# Side-chain swaps in a minibinder against a bacterial DUF427 domain-containing protein

This site on a bacterial DUF427 domain-containing protein poses a problem of mixed chemistry. Small nonpolar side chains lie among exposed backbone groups and loops carrying both positive and negative charges. A binder has to cover the nonpolar surface while leaving the polar groups with partners or access to water.

Target sequence: MINKTEPESVWDYPRPPRMEPTPRHLRIVHGGIVIAETSQSLRILETSHPPVYYIPQSDIAMKHIVPSAKRSSFCEWKGSADYWNIVINDAVVRDAAWSYPKPTGSFAALKDHLAFYASRVDECYVDGEKVQPQPGDFYGGWITSHVRGPFKGPPGTMGW

Starting binder, 63 residues: NMTIKELADLLMALTPGDKNFRAKIRKVIKTYPGDPERIRRFLRVAIAERLEDIARDIKPPNQ

Predicted structure:
């Protein structure tokens, strides 16, 4: 039984971000393959952003996950992010996921977890609900009915 | 079937003078010494991406 509570407002999320474990069931499907399935993820909560879910590698079909040559990006809170491609036979999804190989102190538990862009895979689910991707190329938040915006990402929201 | 060395040499030849990129390539190879198929997949995708960039840069802008 989940949803006797009101949706979370992303504007009640903190900045700097908070990391917390979640028992919500996550599933990612691409190319007919279950790429990831877990009930033991971490989620990152930051003002104006829908949650970003980080999935432990033990719950990811890592044989389909290959490092990307994309340059690392930097987050002032979490450190440097590296990117990953999904490769299924000859089909490639470029930069479909990211990770922090050396996450900073309060985010140390993110080590060996990947987060996925919902816009770059066929389907993502939270508790069986299909995810709507956060708008914008840089953001990887997962929008479901248990969170409420407005969400950062569209033009004119860069300062949010 | 190209070897890891051949693929790495090709990728290096396509990215002359980019020391940071070359260091990243070497780091990936070093990270997965027991998983040569993952290294080959990394190299093939990186080569393809670089070839696409080159093609875009020299392609005329009008279509």
């Amino acid at each position: 039984m989940i949803n006797k509570t009101e949706p979370e407002s992303v504007w009640d999320y903190p900045r700097p971000p908070r990391m917390e474990p979640t028992p919500r069931h996550l599933r990612i499907v691409h190319g007919g393959i279950v790429i990831a399935e877990t009930s033991q993820s971490l989620r990152i909560l930051e003002t104006s952003h829908p949650p970003v879910y980080y999935i432990p590698q033990s719950d990811i079909a890592m044989k389909h996950i290959v490092p990307s040559a994309k340059r690392s990006s930097f987050c002032e809170w979490k450190g440097s992010a590296d990117y990953w491609n999904i490769v299924i036979n000859d089909a490639v999804v470029r930069d479909a996921a990211w990770s922090y190989p050396k996450p900073t102190g309060s985010f140390a538990a993110l080590k060996d977890h990947l987060a996925f862009y919902a816009s770059r895979v066929d389907e993502c689910y939270v508790d069986g609900e299909k995810v709507q991707p956060q708008p914008g190329d840089f953001y990887g938040g997962w929008i479901t009915s248990h969170v409420r915006g407005p969400f950062k990402g569209p033009p004119g929201t860069m300062g949010w | 079937n190209m070897t890891i060395k051949e693929l790495a040499d090709l990728l290096m030849a396509l990215t002359p003078g980019d020391k940071n990129f070359r260091a990243k390539i070497r780091k990936v190879i070093k990270t997965y010494p027991g998983d040569p198929e993952r290294i080959r997949r990394f190299l093939r995708v990186a080569i393809a991406e670089r070839l696409e960039d080159i093609a875009r840069d020299i392609k005329p802008p009008n279509q």

All structures here are computer models, and every effect on binding is predicted from them rather than measured. In the starting model, binder helices 2 and 3 meet the target around Pro67, Ser68 and Ala69, with salt bridges to target Arg71 and Arg94 on the flanks. Each mutant is made from the incumbent, the best design so far, and is compared with it. Swaps always refer to binder positions.

1. With p.Phe42Leu, predicted affinity falls sharply. In the incumbent, Phe42 on binder helix 3 rests against target Pro67, Ser68 and Ala69, whereas the mutant cannot be placed on the target with confidence. Leucine is still hydrophobic, so the likely loss is the broad, flat ring, a shape well suited to covering a proline and the adjoining backbone. Phe42 stays.

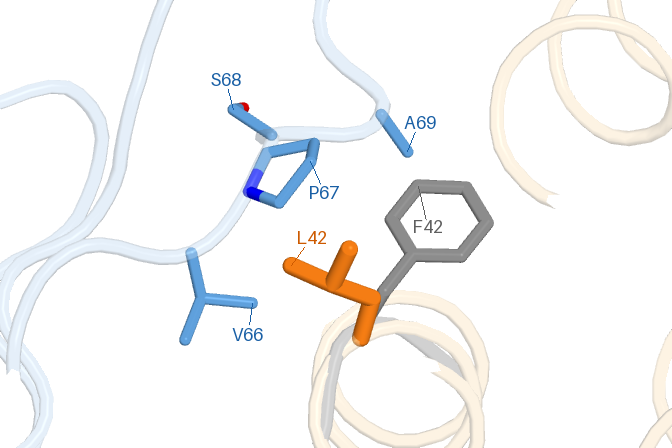
The p.Phe42Leu mutant is laid onto the incumbent's pose, with the old side chain gray, the new one orange, and target Val66, Pro67, Ser68 and Ala69 blue. Only one of the repeated predictions is pictured each time, with dashes for its possible hydrogen bonds; the text goes by what most predictions agree on, which may be fewer bonds.

2. The p.Arg38Val mutant comes out behind in the prediction. Binder Arg38, on helix 3, hydrogen-bonds to the backbone of target Met62 and Ile65 and lies against Pro67. No reliable binding geometry emerges with valine. Its short, branched side chain cannot donate hydrogen bonds, which probably accounts for the setback, and the swap is dropped.

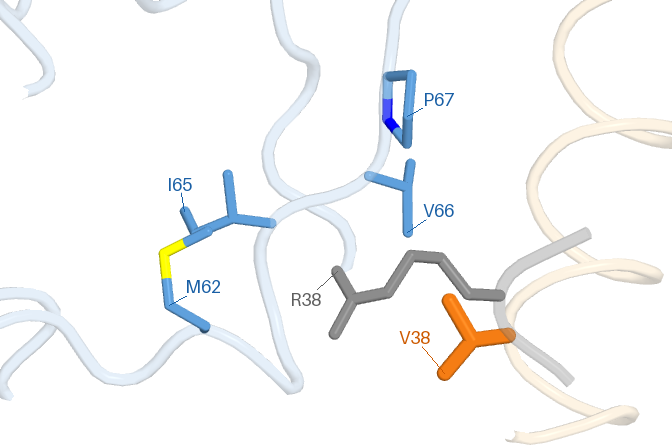
The p.Arg38Val swap is shown with target Met62, Ile65, Val66 and Pro67.

3. The swap p.Lys24Asp lands far behind in the prediction. From helix 2, binder Lys24 donates a hydrogen bond to the backbone of target Lys70. The mutant's placement is uncertain, but aspartate lacks both the reach and the donor group, and its negative charge may be repelled by nearby target Asp82. The incumbent keeps its lysine.

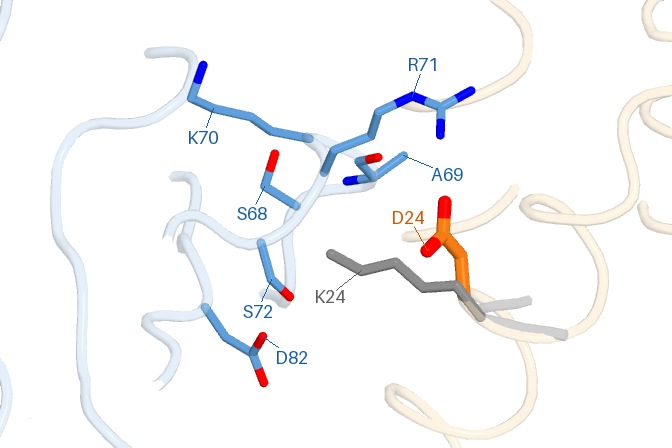
The p.Lys24Asp mutant is overlaid on the incumbent's pose beside target Ser68 through Ser72 and Asp82.

4. Combining p.Phe42Pro and p.Glu49Asp makes predicted affinity fall steeply. Both positions are on binder helix 3, where Phe42 covers target Pro67 through Ala69 and Glu49 forms a salt bridge with target Arg94. Proline removes the aromatic ring and tends to disrupt helices, while aspartate shortens the acid's reach. The complex is not modelled reliably, and the cost cannot be divided between the swaps. Neither is kept.

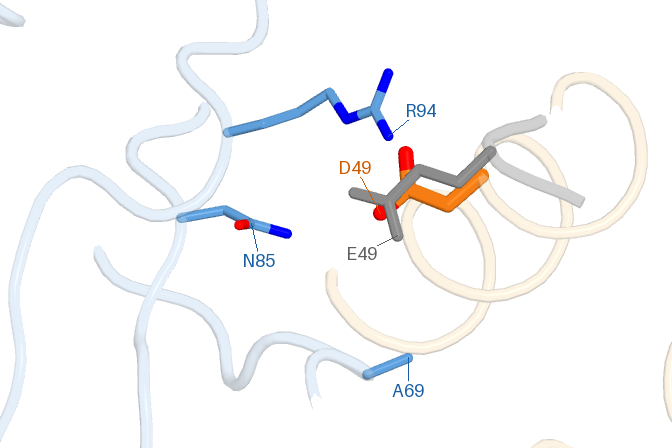
The p.Glu49Asp swap is shown on the incumbent's pose with target Ala69, Asn85 and Arg94.

5. Predicted affinity falls with p.Asp18Trp. Asp18 sits in a binder loop and pairs with the positive charge of target Arg71. Tryptophan can stack on arginine in principle, but this mutant yields no dependable arrangement. Trading a salt bridge for a bulky neutral ring is the probable cause, and the starting design remains the incumbent.

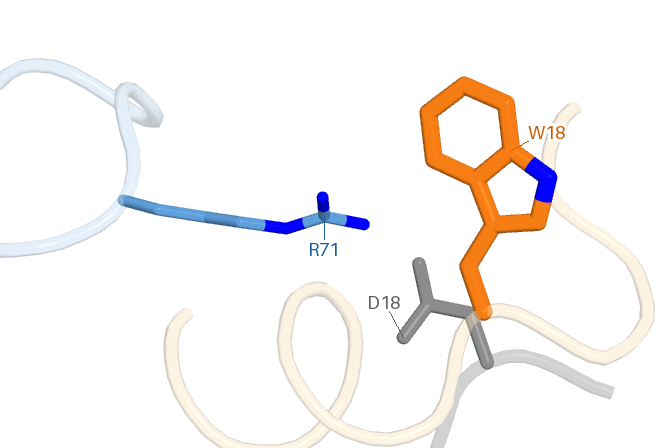
The p.Asp18Trp swap is shown next to target Arg71.

6. With p.Asn20Phe, predicted affinity rises sharply. Asn20 on binder helix 2 only grazes target Arg71, whereas phenylalanine lies across Ala69, Lys70 and Arg71. Lysine and arginine have long hydrocarbon stems, so even a charged loop offers surface for a ring. The added packing apparently outweighs the loss of the hydrogen bond from binder Lys24 to the target Lys70 backbone. This mutant becomes the incumbent.

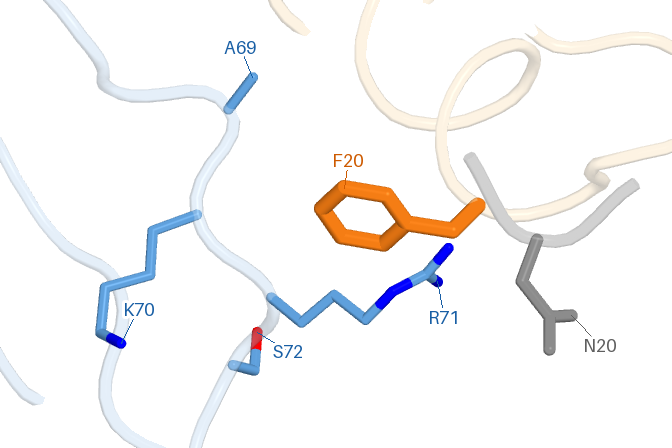
The p.Asn20Phe swap is shown with target Ala69, Lys70, Arg71 and Ser72.

7. The p.Phe20Tyr mutant comes out about level in the prediction. Tyrosine keeps the packing against target Arg71 and hydrogen-bonds to the backbone of Lys70 and Ser72, in place of phenylalanine's packing against Ala69 and Lys70. The new bonds may only repay the lost contact and the cost of taking a hydroxyl out of water. Phe20 is retained.

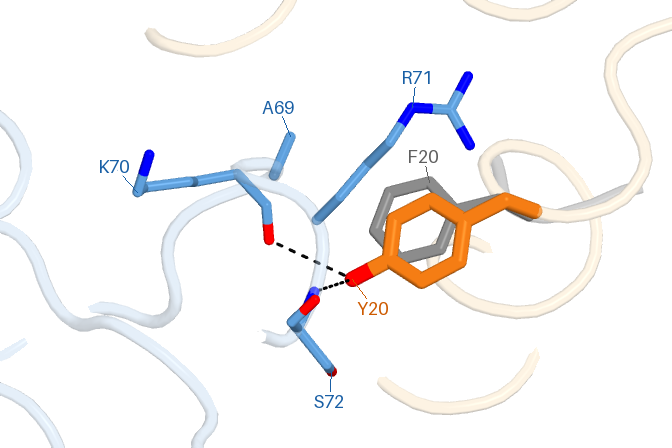
The p.Phe20Tyr swap appears beside target Ala69 through Ser72.

8. For p.Lys24Thr, the prediction is a large fall in affinity. In this incumbent, binder Lys24 makes only glancing contact with target Pro67, Ser68 and Asp82, and threonine makes no lasting contact. Such light contacts do not explain so large an effect. Since aspartate also fares badly here, a long, positive side chain near target Asp82 may matter, as may lysine's greater preference for a helix. Lys24 stays.

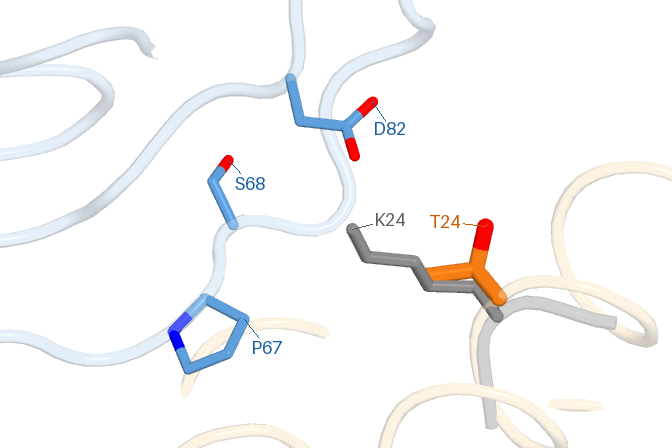
The p.Lys24Thr swap is shown with target Pro67, Ser68 and Asp82.

9. The swap p.Arg38Lys leaves predicted affinity essentially unchanged. Lysine reproduces arginine's hydrogen bonds to the backbone of target Met62 and Ile65, along with its contact with Pro67. Set beside the valine result, this suggests that the position needs a long, positively charged donor, and that either residue will serve. The incumbent is unchanged.

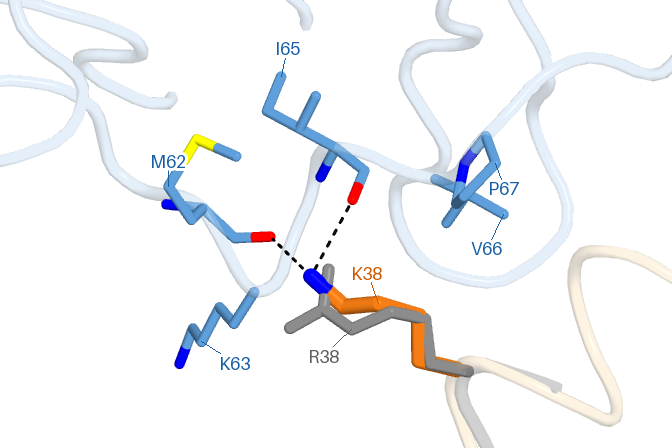
The p.Arg38Lys swap is drawn with target Met62, Lys63, Ile65, Val66 and Pro67.

10. Together, p.Glu49Leu and p.Glu52Arg finish roughly even with the incumbent in the prediction. On binder helix 3, Leu49 contacts target Val92 as well as Arg94 and removes a negative charge near target Asp95. Arg52 gives up the salt bridge to target Arg94 and merely brushes Asp90 and Val92. The binder also shifts: its Lys24 gains packing with target Ala69, a hydrogen bond to Ser72 and a salt bridge with Asp82. Meanwhile binder Asp18 loses its salt bridge to target Arg71, binder Phe20 its packing against target Ala69, and binder Arg38 its bond to target Met62. Gains and losses seem to cancel, and neither swap is carried forward.

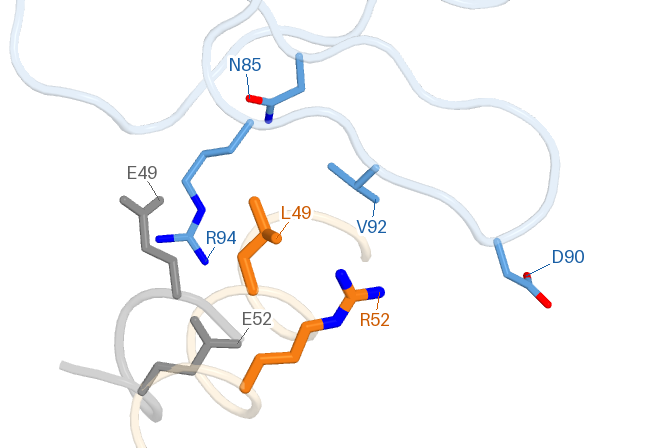
The p.Glu49Leu and p.Glu52Arg swaps are shown with target Asn85, Asp90, Val92 and Arg94.

11. The p.Ala48Gly mutant comes out far behind in the prediction. Binder Ala48 scarcely reaches target Arg94, and glycine has no persistent contact. Elsewhere, binder Phe20 loses its packing against target Ala69, while binder Lys24 gains bonds to target Asp82 and the Ser68 backbone. These mixed changes offer no clear explanation. Glycine's flexibility may destabilize helix 3, and the alanine is retained.

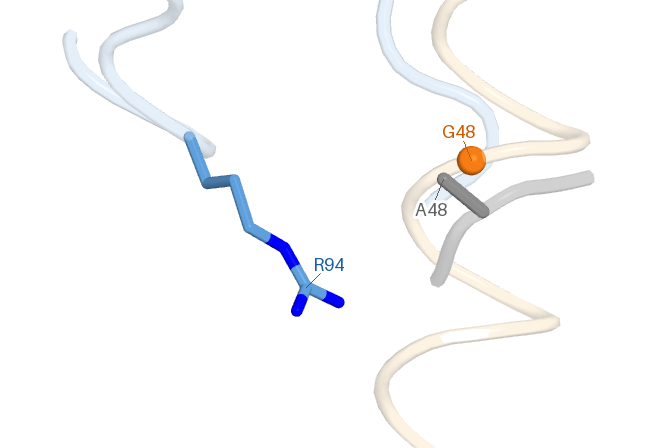
The p.Ala48Gly swap appears next to target Arg94.

12. Predicted affinity falls heavily with p.Phe42Asp. The ring covering target Pro67, Ser68 and Ala69 is gone, and no trustworthy model of the complex results. A carboxylate would probably be costly to bury on this largely nonpolar patch. Because leucine also does very poorly, the missing aromatic surface is the simplest shared explanation. The swap is dropped.

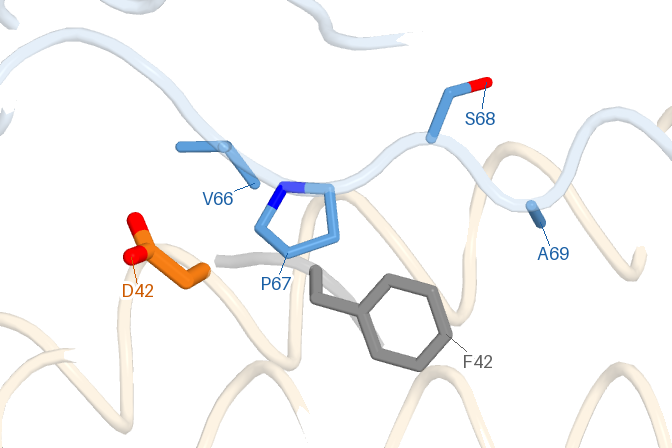
The p.Phe42Asp swap is shown with target Val66 through Ala69.

13. With p.Glu49Ile, predicted affinity holds about steady. Isoleucine keeps contact with target Arg94, adds Val92 and avoids the like charge near Asp95. Binder Lys24 picks up target Ala69 and Asp82, and binder Val45 reaches target Val66. However, binder Arg38 loses its hydrogen bonds to the target backbone, and binder Phe20 slips off target Ala69. This looks like an even trade, and Glu49 stays.

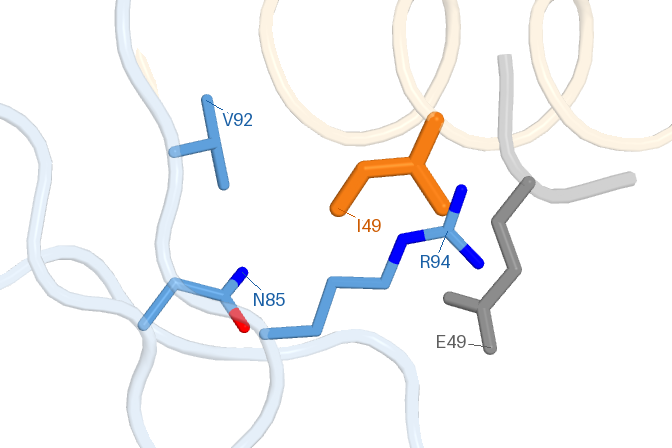
The p.Glu49Ile swap is drawn with target Asn85, Val92 and Arg94.

14. The p.Phe21Ile mutant comes out ahead in the prediction. Phe21 on binder helix 2 sits against target Ala69, which isoleucine only skims, and binder Phe20 also loses its packing there. The contacts therefore do not account for the gain. A smaller hydrophobic side chain may let the helix settle more comfortably, though that is conjecture. The new incumbent carries Phe20 and Ile21.

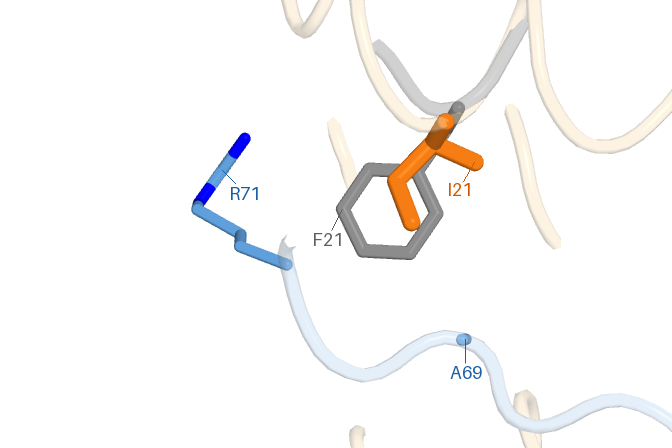
The p.Phe21Ile swap is shown with target Ala69 and Arg71.

15. Pairing p.Arg38Lys with p.Arg41Ala makes predicted affinity rise. Binder Lys38 preserves the contacts with target Met62, Ile65 and Pro67. One turn along helix 3, Ala41 keeps contact with target Val66 but gives up arginine's packing against Val87 and its hydrogen bond to the Lys63 backbone. The earlier neutral result for p.Arg38Lys hints that shedding bulk or charge at position 41 helps, but p.Arg41Ala is not tested alone, so the gain belongs to the pair. Both swaps enter the incumbent.

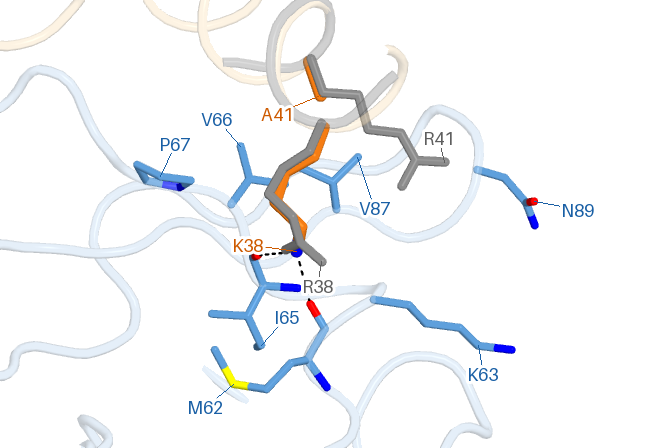
The p.Arg38Lys and p.Arg41Ala swaps appear with target Met62, Lys63, Ile65, Val66, Pro67 and Val87.

16. The swap p.Glu49Tyr makes little difference to predicted affinity. Where glutamate leans on target Arg94 close to Asp95, tyrosine lies against Val92 and Arg94 and hydrogen-bonds to the Arg94 backbone. Binder Asp53 gains a salt bridge to that arginine, while binder Phe42 loses contact with target Ser68. As with leucine and isoleucine, extra contact here seems to be offset elsewhere. The incumbent stands.

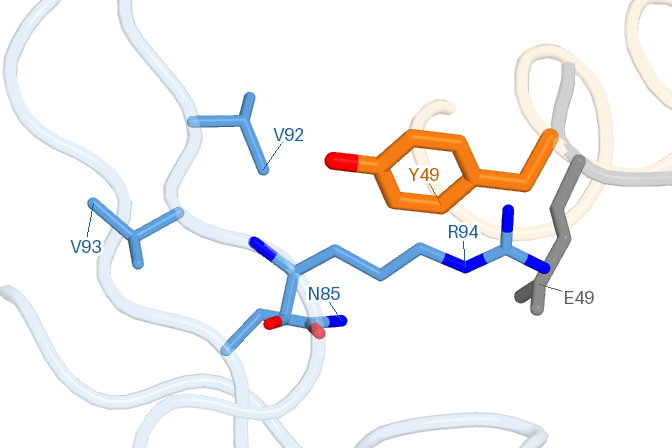
The p.Glu49Tyr swap is shown with target Asn85, Val92, Val93 and Arg94.

17. The p.Ala23Lys mutant roughly ties with the incumbent in the prediction. Neither alanine nor lysine at this position on binder helix 2 maintains contact with the target. Both suit a helix, and the added charge presumably stays in water. The swap is not kept.

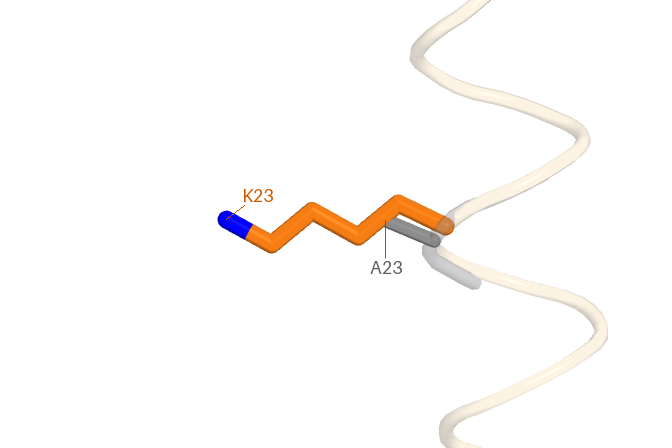
The p.Ala23Lys swap is shown with no target residue near enough to draw.

The best design overall carries p.Asn20Phe, p.Phe21Ile, p.Arg38Lys and p.Arg41Ala. It comes out far ahead of the start in the prediction, and its interface is modelled with confidence.

Final binder: NMTIKELADLLMALTPGDKFIRAKIRKVIKTYPGDPEKIRAFLRVAIAERLEDIARDIKPPNQ

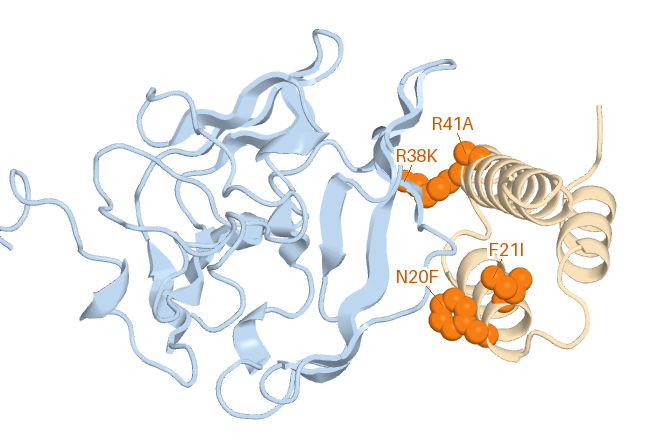
The whole final complex is shown with the target pale blue, the binder pale orange, and side chains that differ from the start as orange spheres.

For this target, the predictions favor aromatic packing flanked by matched charges. Binder Phe42 covers target Pro67 through Ala69, with binder Val28 and Tyr32 also against the proline. Another ring at binder position 20, phenylalanine or tyrosine, meets target Lys70 and Arg71, and binder Asp18 pairs with that arginine. Lysine is favored at binder position 24, which in the final model joins binder Lys27 in salt bridges to target Asp82. Position 38 suits lysine or arginine, either of which reaches the target backbone at Met62 and Ile65.

The predictions also favor isoleucine over phenylalanine at binder position 21, and alanine at 41 together with Lys38. Near target Arg94, where binder Glu52 forms a salt bridge, position 49 accepts hydrophobic or aromatic side chains without net gain. The changes they argue against are removing the ring at 42, putting short side chains at 24 or 38, replacing the acid at 18 with a bulky neutral residue, and introducing glycine into helix 3 at position 48.